User: Which surface does this nanobody cover on its target, a bacterial four helix bundle protein?

Target: MIFPSDERYALSDQLKRSANAIIANIAESHGRYAYKDKVRVLYIARGEIVETRSHLAVAYGRDYIKQSTFTDLNRRYTMLTQSLNLYIKNLQSK

Starting nanobody: QVQLQESGGGLVQAGDSLRLSCTTSGSTLSPSYMGWFRQAPGEEREFGASIGLLDETNYADSVKGRFTISRDNAKNTVYLQMNSLKAEDTAVYYCAALFHSSSGRNPLAFYWGQGTQVTVSS

A model of the two together, with the target as the first chain:
Amino acid sequence: MIFPSDERYALSDQLKRSANAIIANIAESHGRYAYKDKVRVLYIARGEIVETRSHLAVAYGRDYIKQSTFTDLNRRYTMLTQSLNLYIKNLQSK
Amino acid sequence: QVQLQESGGGLVQAGDSLRLSCTTSGSTLSPSYMGWFRQAPGEEREFGASIGLLDETNYADSVKGRFTISRDNAKNTVYLQMNSLKAEDTAVYYCAALFHSSSGRNPLAFYWGQGTQVTVSS
Repeated sequence: MIFPSDERYALSDQLKRSANAIIANIAESHGRYAYKDKVRVLYIARGEIVETRSHLAVAYGRDYIKQSTFTDLNRRYTMLTQSLNLYIKNLQSK
Repeated sequence: QVQLQESGGGLVQAGDSLRLSCTTSGSTLSPSYMGWFRQAPGEEREFGASIGLLDETNYADSVKGRFTISRDNAKNTVYLQMNSLKAEDTAVYYCAALFHSSSGRNPLAFYWGQGTQVTVSS
């Protein structure tokens, strides 16, 4: 990603932290026995997806990333959100 | 049927390097996230390193600067380059991958490999 130097580090670090937290919370849910505990951790992962998408929107709005890159990543995170929501629903029906 | 296969573990001396590989098979989909976790005897499995959709990398504080994760999507393979190994790096190293789909009975699937032993002697 192409950002101005100081703002590049700050926004890139925020993206990195939120995006990495998604997998950390999904992995933690895998180690839980109770479906209620799994769902709780997955809600946290969902929040991290929202945060990541917010940072991507800022990067796009400041012209740090191309429209084609933003569109592709936005689509991929939409699909991940849909899959996560379906998984949570399936767990709650048990 | 998705499978993850680790390789590259072994017995080494403190200060040595090892490179772990993990290849996914059994799916035409590329995983959204891949990572490495490790479990020392008597401890819980802990996060080591990951690489995600933005090619963003993350590392546990204990391995920062010594370990490097990278990915070859054409080969569906993730690598963990481990330099300056220490005795406390001794663990079983597990590859993990996250796949997702908008349908099916398992729309968000987190897969683990069987693990590869890394032993660092002083």

Model: It covers a largely hydrophobic helical face, including target I23, I26, L80 and Y87, with polar N20 and R76 alongside. Numbering runs sequentially along each chain, without an antibody scheme. All structures here are computed models, and the outcomes are predictions drawn from them.

User: With the starting nanobody as the template, what do L53→V, L98→F and S102→L do?

Model: Together they are predicted to diminish binding, so the template stays. In the template, CDR2 L53 rests against target R76 and Y77, CDR3 L98 meets target I26, and CDR3 S102 only skims the surface. The variant has no reliable placement, so contacts cannot show which substitution is responsible.

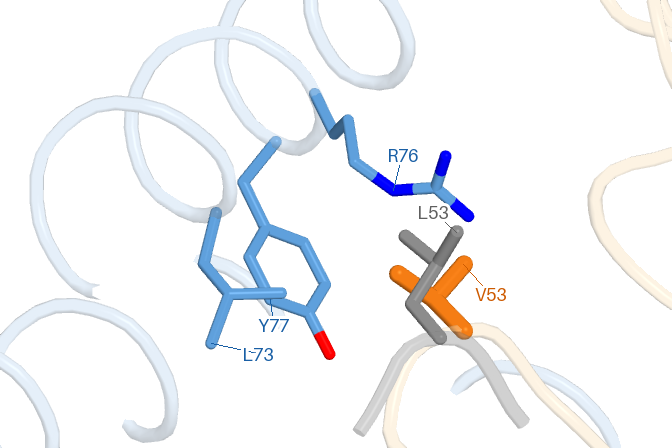
Binder L53→V is shown with the old side chain gray, the new one orange, and target L73, R76 and Y77 blue. The close-ups each come from a single predicted structure, whose polar contacts are dashed; some don't hold up in repeat predictions, and the text doesn't count them.

User: What about Y33→R and H100→D?

Model: The modelled interaction gets much stronger, and this variant becomes the template. In CDR1, Y33 contacts target I23 and hydrogen bonds to the A19 backbone, whereas R33 lies along target A19, N20 and I23. In CDR3, H100 touches target M79, L80 and S83, while D100 forms a salt bridge with target R76 and a backbone hydrogen bond with L80. Pairing opposite charges plausibly helps, though neither substitution is tested alone.

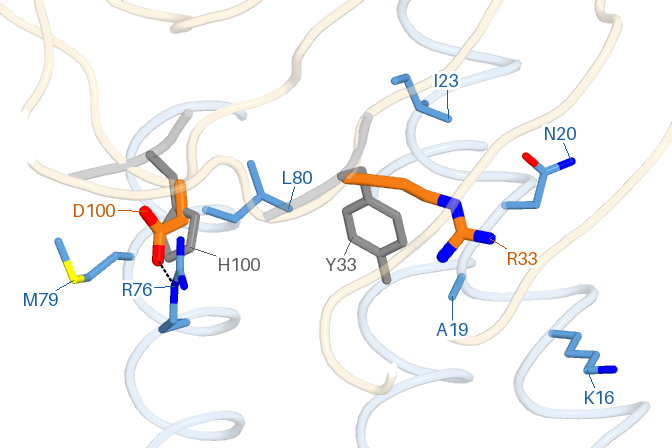
Binder Y33→R and H100→D appear near target A19, N20, I23, R76 and L80, with the old binder overlaid on the new pose.

User: How does S32→T fare?

Model: It is predicted to be beneficial and is carried forward. This CDR1 serine grazes target R76 and L80, and threonine grazes only L80. Binder D100 gains a backbone hydrogen bond to target S83, so the added methyl group may act indirectly, through loop shape.

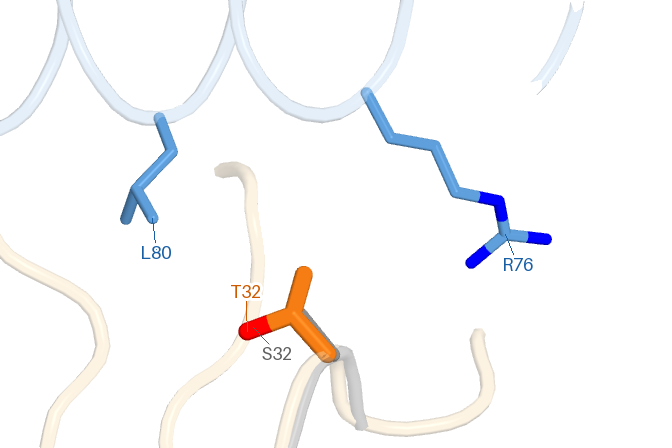
Binder S32→T is shown beside target R76 and L80.

User: And R33→K, L53→F and D100→E?

Model: The modelled interface deteriorates sharply, and the template is kept. Its R33 lies along target A19, N20 and I23, its L53 meets target L73 and R76, and its D100 engages target R76, L80 and S83. No dependable pose emerges for the variant. The charges are preserved, which suggests that length or shape matters at one or more of these positions.

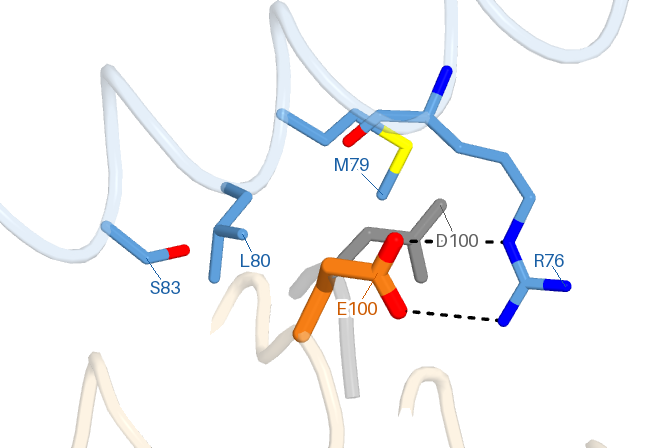
Binder D100→E is shown with target R76, M79, L80 and S83.

User: What happens with R33→I, N58→T and S102→G?

Model: Predicted binding falls steeply, so none is retained. Binder I33 touches target I22 and I23 but gives up arginine's contacts with A19 and N20. In CDR2, T58 still meets target N20 but lacks asparagine's hydrogen bond to the target K16 backbone. Binder position 102 remains marginal. The replacements at 33 and 58 may be too short for this polar patch.

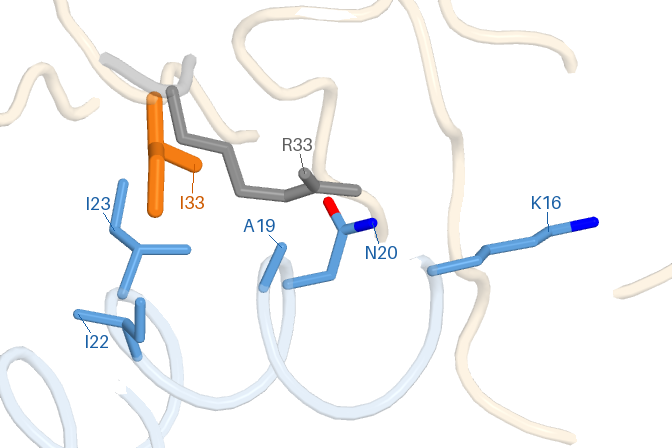
Binder R33→I is shown among target K16, A19, N20, I22 and I23.

User: What comes of L108→F with F110→W?

Model: This CDR3 pair is predicted to be strongly deleterious and is dropped. Binder L108 nestles against target I26, L84 and Y87, whereas F108 meets target I26 and L80. Binder F110 covers target I23, I26, A27 and H30, but tryptophan finds no lasting contact. The nanobody shifts, and its framework F37 leaves target A27, suggesting that the larger rings do not fit together.

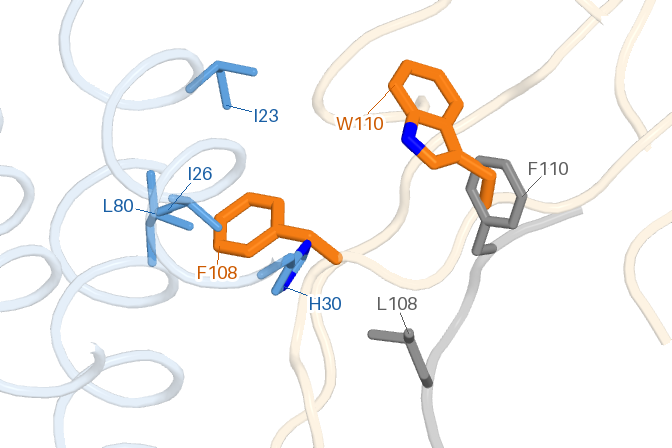
Binder L108→F and F110→W appear with target I23, I26, H30 and L80, with the old binder overlaid on the new pose.

User: What does S30→D do?

Model: It is predicted to be neutral, so the template keeps serine. This CDR1 position goes from brushing target R76 to making a backbone hydrogen bond with it. No salt bridge appears, which may be why the charge adds nothing evident.

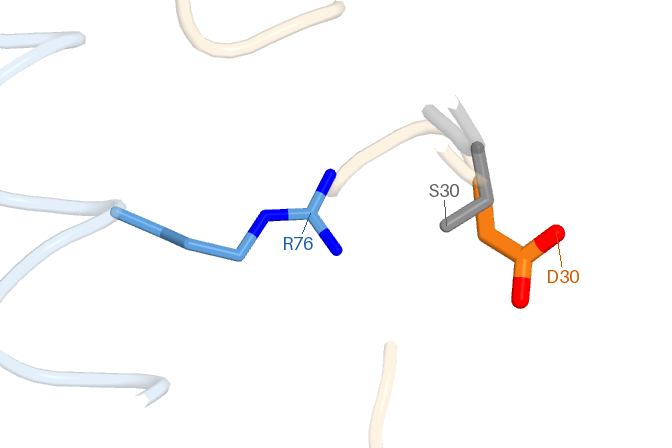
Binder S30→D is shown next to target R76.

User: And N58→R?

Model: The modelled interaction becomes far weaker, and asparagine stays. Binder N58 fits against target K16 and N20 and bonds to the K16 backbone, while arginine only skims target N20 and A24. The pose moves, costing binder R33 and F37 contacts. A long, positive side chain probably suits this spot beside a lysine poorly.

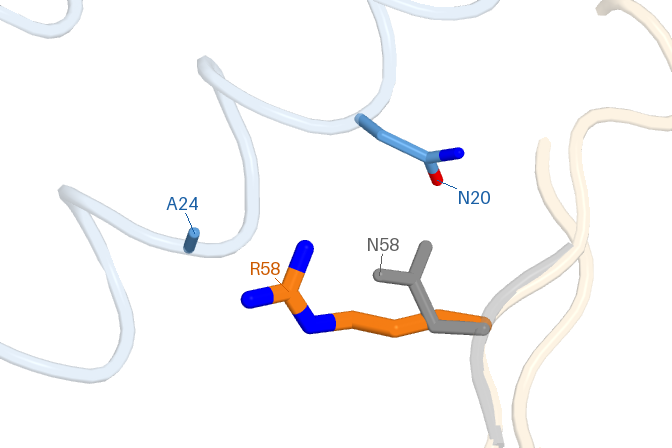
Binder N58→R appears near target N20 and A24, with the old binder overlaid on the new pose.

User: How about F110→I?

Model: It is predicted to diminish binding greatly and is not adopted. Isoleucine reaches the same target residues as phenylalanine: I23, I26, A27 and H30. Elsewhere, binder N58 and D100 lose hydrogen bonds to target K16, L80 and S83, although binder S101 gains one to S83. The flat ring may seat the nanobody in a way that supports those other bonds.

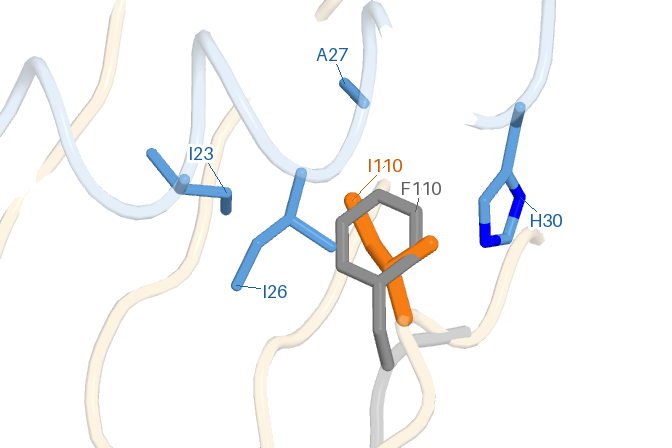
Binder F110→I is shown against target I23, I26, A27 and H30.

User: What is the result of S50→N, A96→D and L108→V?

Model: The modelled interface deteriorates severely, leaving the template unchanged. There, CDR2 S50 hydrogen bonds to target N20, CDR3 A96 lightly touches target I23, and L108 sits against target I26, L84 and Y87. The variant cannot be placed with confidence. A charge near hydrophobic surface or a shorter side chain at 108 could be costly, but the cause is unresolved.

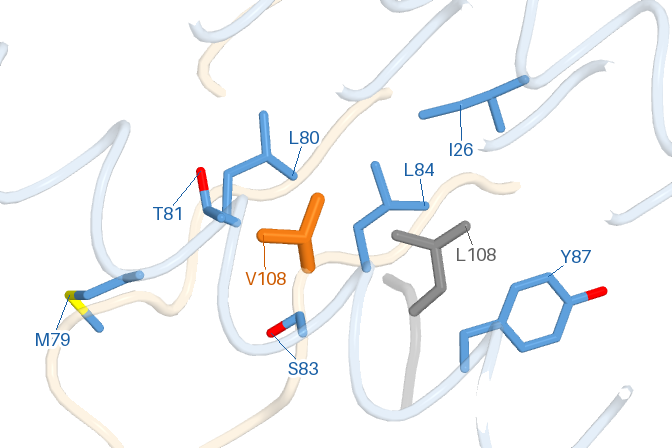
Binder L108→V appears near target I26, L80, L84 and Y87, with the variant overlaid on the template's pose.

User: What about T57→Y, S101→D and F110→W?

Model: Binding is predicted to be much weaker, so these are set aside. In the template, CDR2 T57 just reaches target K16, and CDR3 S101 grazes target M79 and S83, while F110 covers the patch around target I26. The variant yields no trustworthy pose. Both variants containing W110 fare badly, which casts suspicion on it without isolating it.

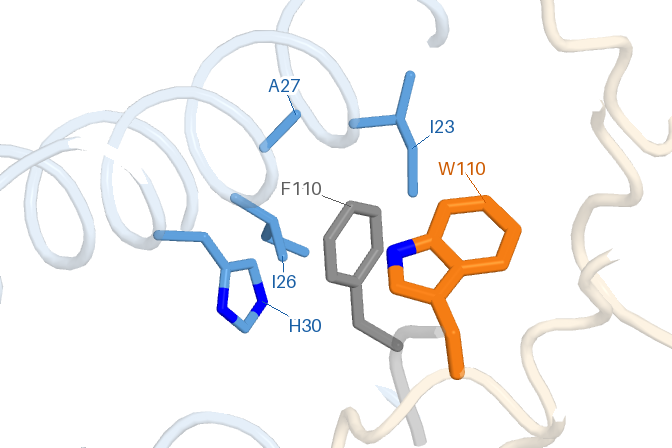
Binder F110→W is shown with target I23, I26, A27 and H30.

User: How do S30→D, T32→L and M34→A fare?

Model: These CDR1 substitutions are predicted to boost binding, and all enter the template. Where T32 hardly reaches target L80, L32 presses against target R76, Y77 and L80. Binder D30 makes a backbone hydrogen bond to target R76, and position 34 stays peripheral to target I23. Binder L29 and N106 also gain contacts with target R76 and Y87, respectively. Leucine's greater hydrophobic reach is a plausible explanation, though it is not tested separately.

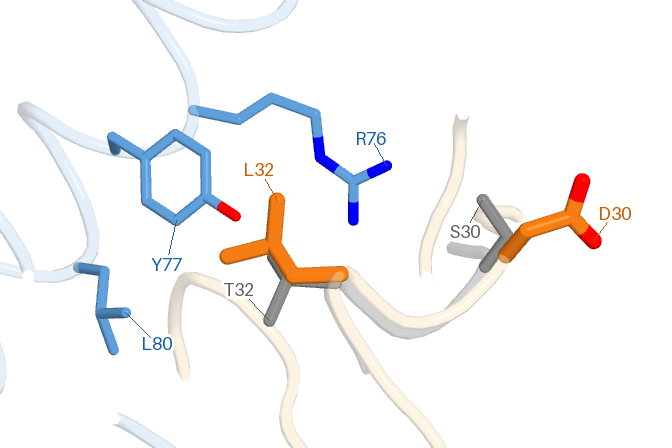
Binder T32→L and S30→D are shown beside target R76, Y77 and L80.

User: What follows from L32→I, R33→T and D100→G?

Model: The modelled interaction gets weaker, so the template holds. Binder I32 keeps leucine's partners, but T33 retains only target I23, losing A19 and N20. Binder G100 preserves the backbone bond to target L80 while losing the R76 salt bridge and the bond to S83. New backbone bonds from binder F99 and S102 apparently do not make up for the trimmed side chains.

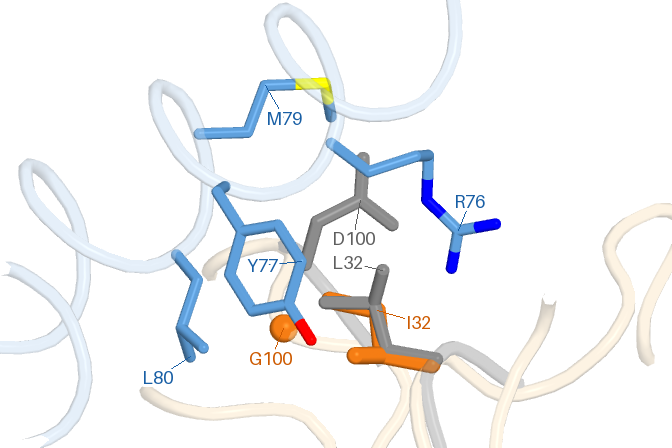
Binder D100→G and L32→I are shown with target R76, Y77, M79 and L80.

User: And N58→S with D100→N?

Model: The pair is predicted to be deleterious and is not kept. Binder S58 hydrogen bonds to target N20 but lets go of K16. Binder N100 replaces the salt bridge to target R76 with a hydrogen bond and loses the bond to S83. Shorter reach, lost charge or both may be responsible.

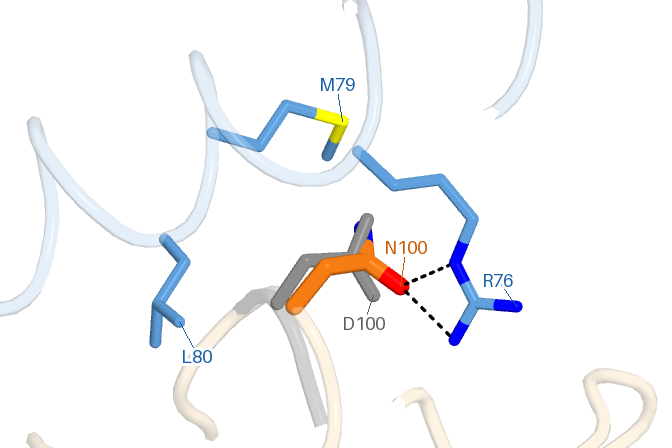
Binder D100→N is shown near target R76, M79 and L80.

User: What do L29→N and D30→S do?

Model: Predicted binding is essentially unchanged, and the template stands. In CDR1, N29 touches target R76 more lightly than leucine does, while S30 keeps the backbone bond to it, which needs no acidic side chain. Binder D100 also loses its packing against target L80, without evident cost.

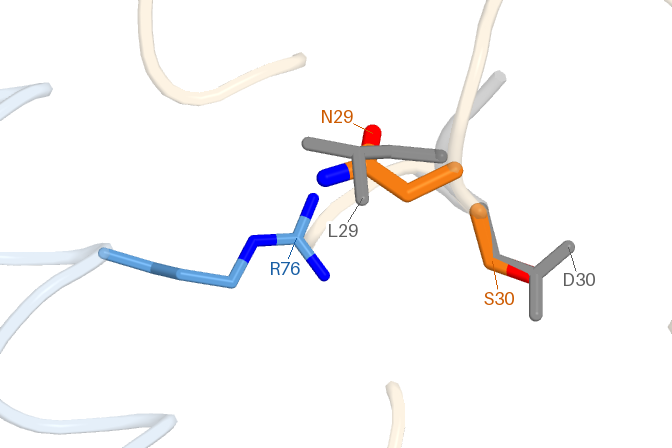
Binder D30→S and L29→N are shown beside target R76.

User: What happens with L108→I?

Model: The modelled interaction weakens drastically, so leucine remains. Binder L108 fits against target I26, L84 and Y87, whereas the isoleucine variant has no credible pose. The side chains match in size and are both hydrophobic, so branching next to the backbone may be the problem, though no contacts confirm this.

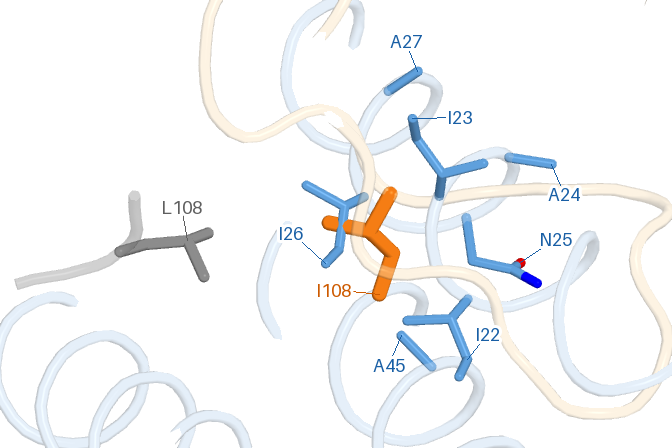
Binder L108→I appears with target I22, I23, I26 and A27, with the variant overlaid on the template's pose.

User: Which design is best overall?

Model: It is the template carrying S30→D, S32→L, Y33→R, M34→A and H100→D. Its interface is modelled with confidence, and its predicted binding is far stronger than the starting nanobody's.

Final nanobody: QVQLQESGGGLVQAGDSLRLSCTTSGSTLDPLRAGWFRQAPGEEREFGASIGLLDETNYADSVKGRFTISRDNAKNTVYLQMNSLKAEDTAVYYCAALFDSSSGRNPLAFYWGQGTQVTVSS

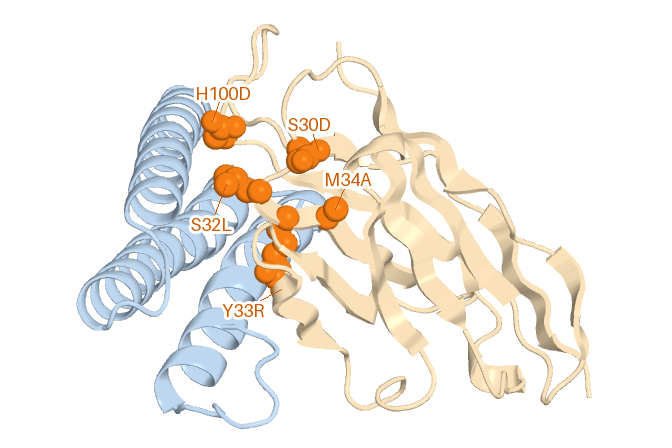
The whole final complex shows the target in pale blue and the binder in pale orange, with side chains that differ from the start as orange spheres.

User: What does this target want from a binder?

Model: The predictions favor closely fitted hydrophobic side chains: binder L108 against target I26, L84 and Y87, and binder F110 across target I23, I26, A27 and H30. Around target R76 and L80, they favor a leucine at binder 32 and a short acid at 100. Near target K16 and N20, they favor a long arginine at binder 33 and a hydrogen-bonding asparagine at 58. The support for binder L32, R33 and D100 comes from combined substitutions, and positions 29 and 30 appear tolerant.

The models argue against isoleucine at binder 108 or 110 and arginine at 58. With less certainty about individual causes, they also discourage enlarging 108 and 110, shortening 33 or removing the charge at 100. On this surface, even a chemically similar replacement can greatly weaken predicted binding.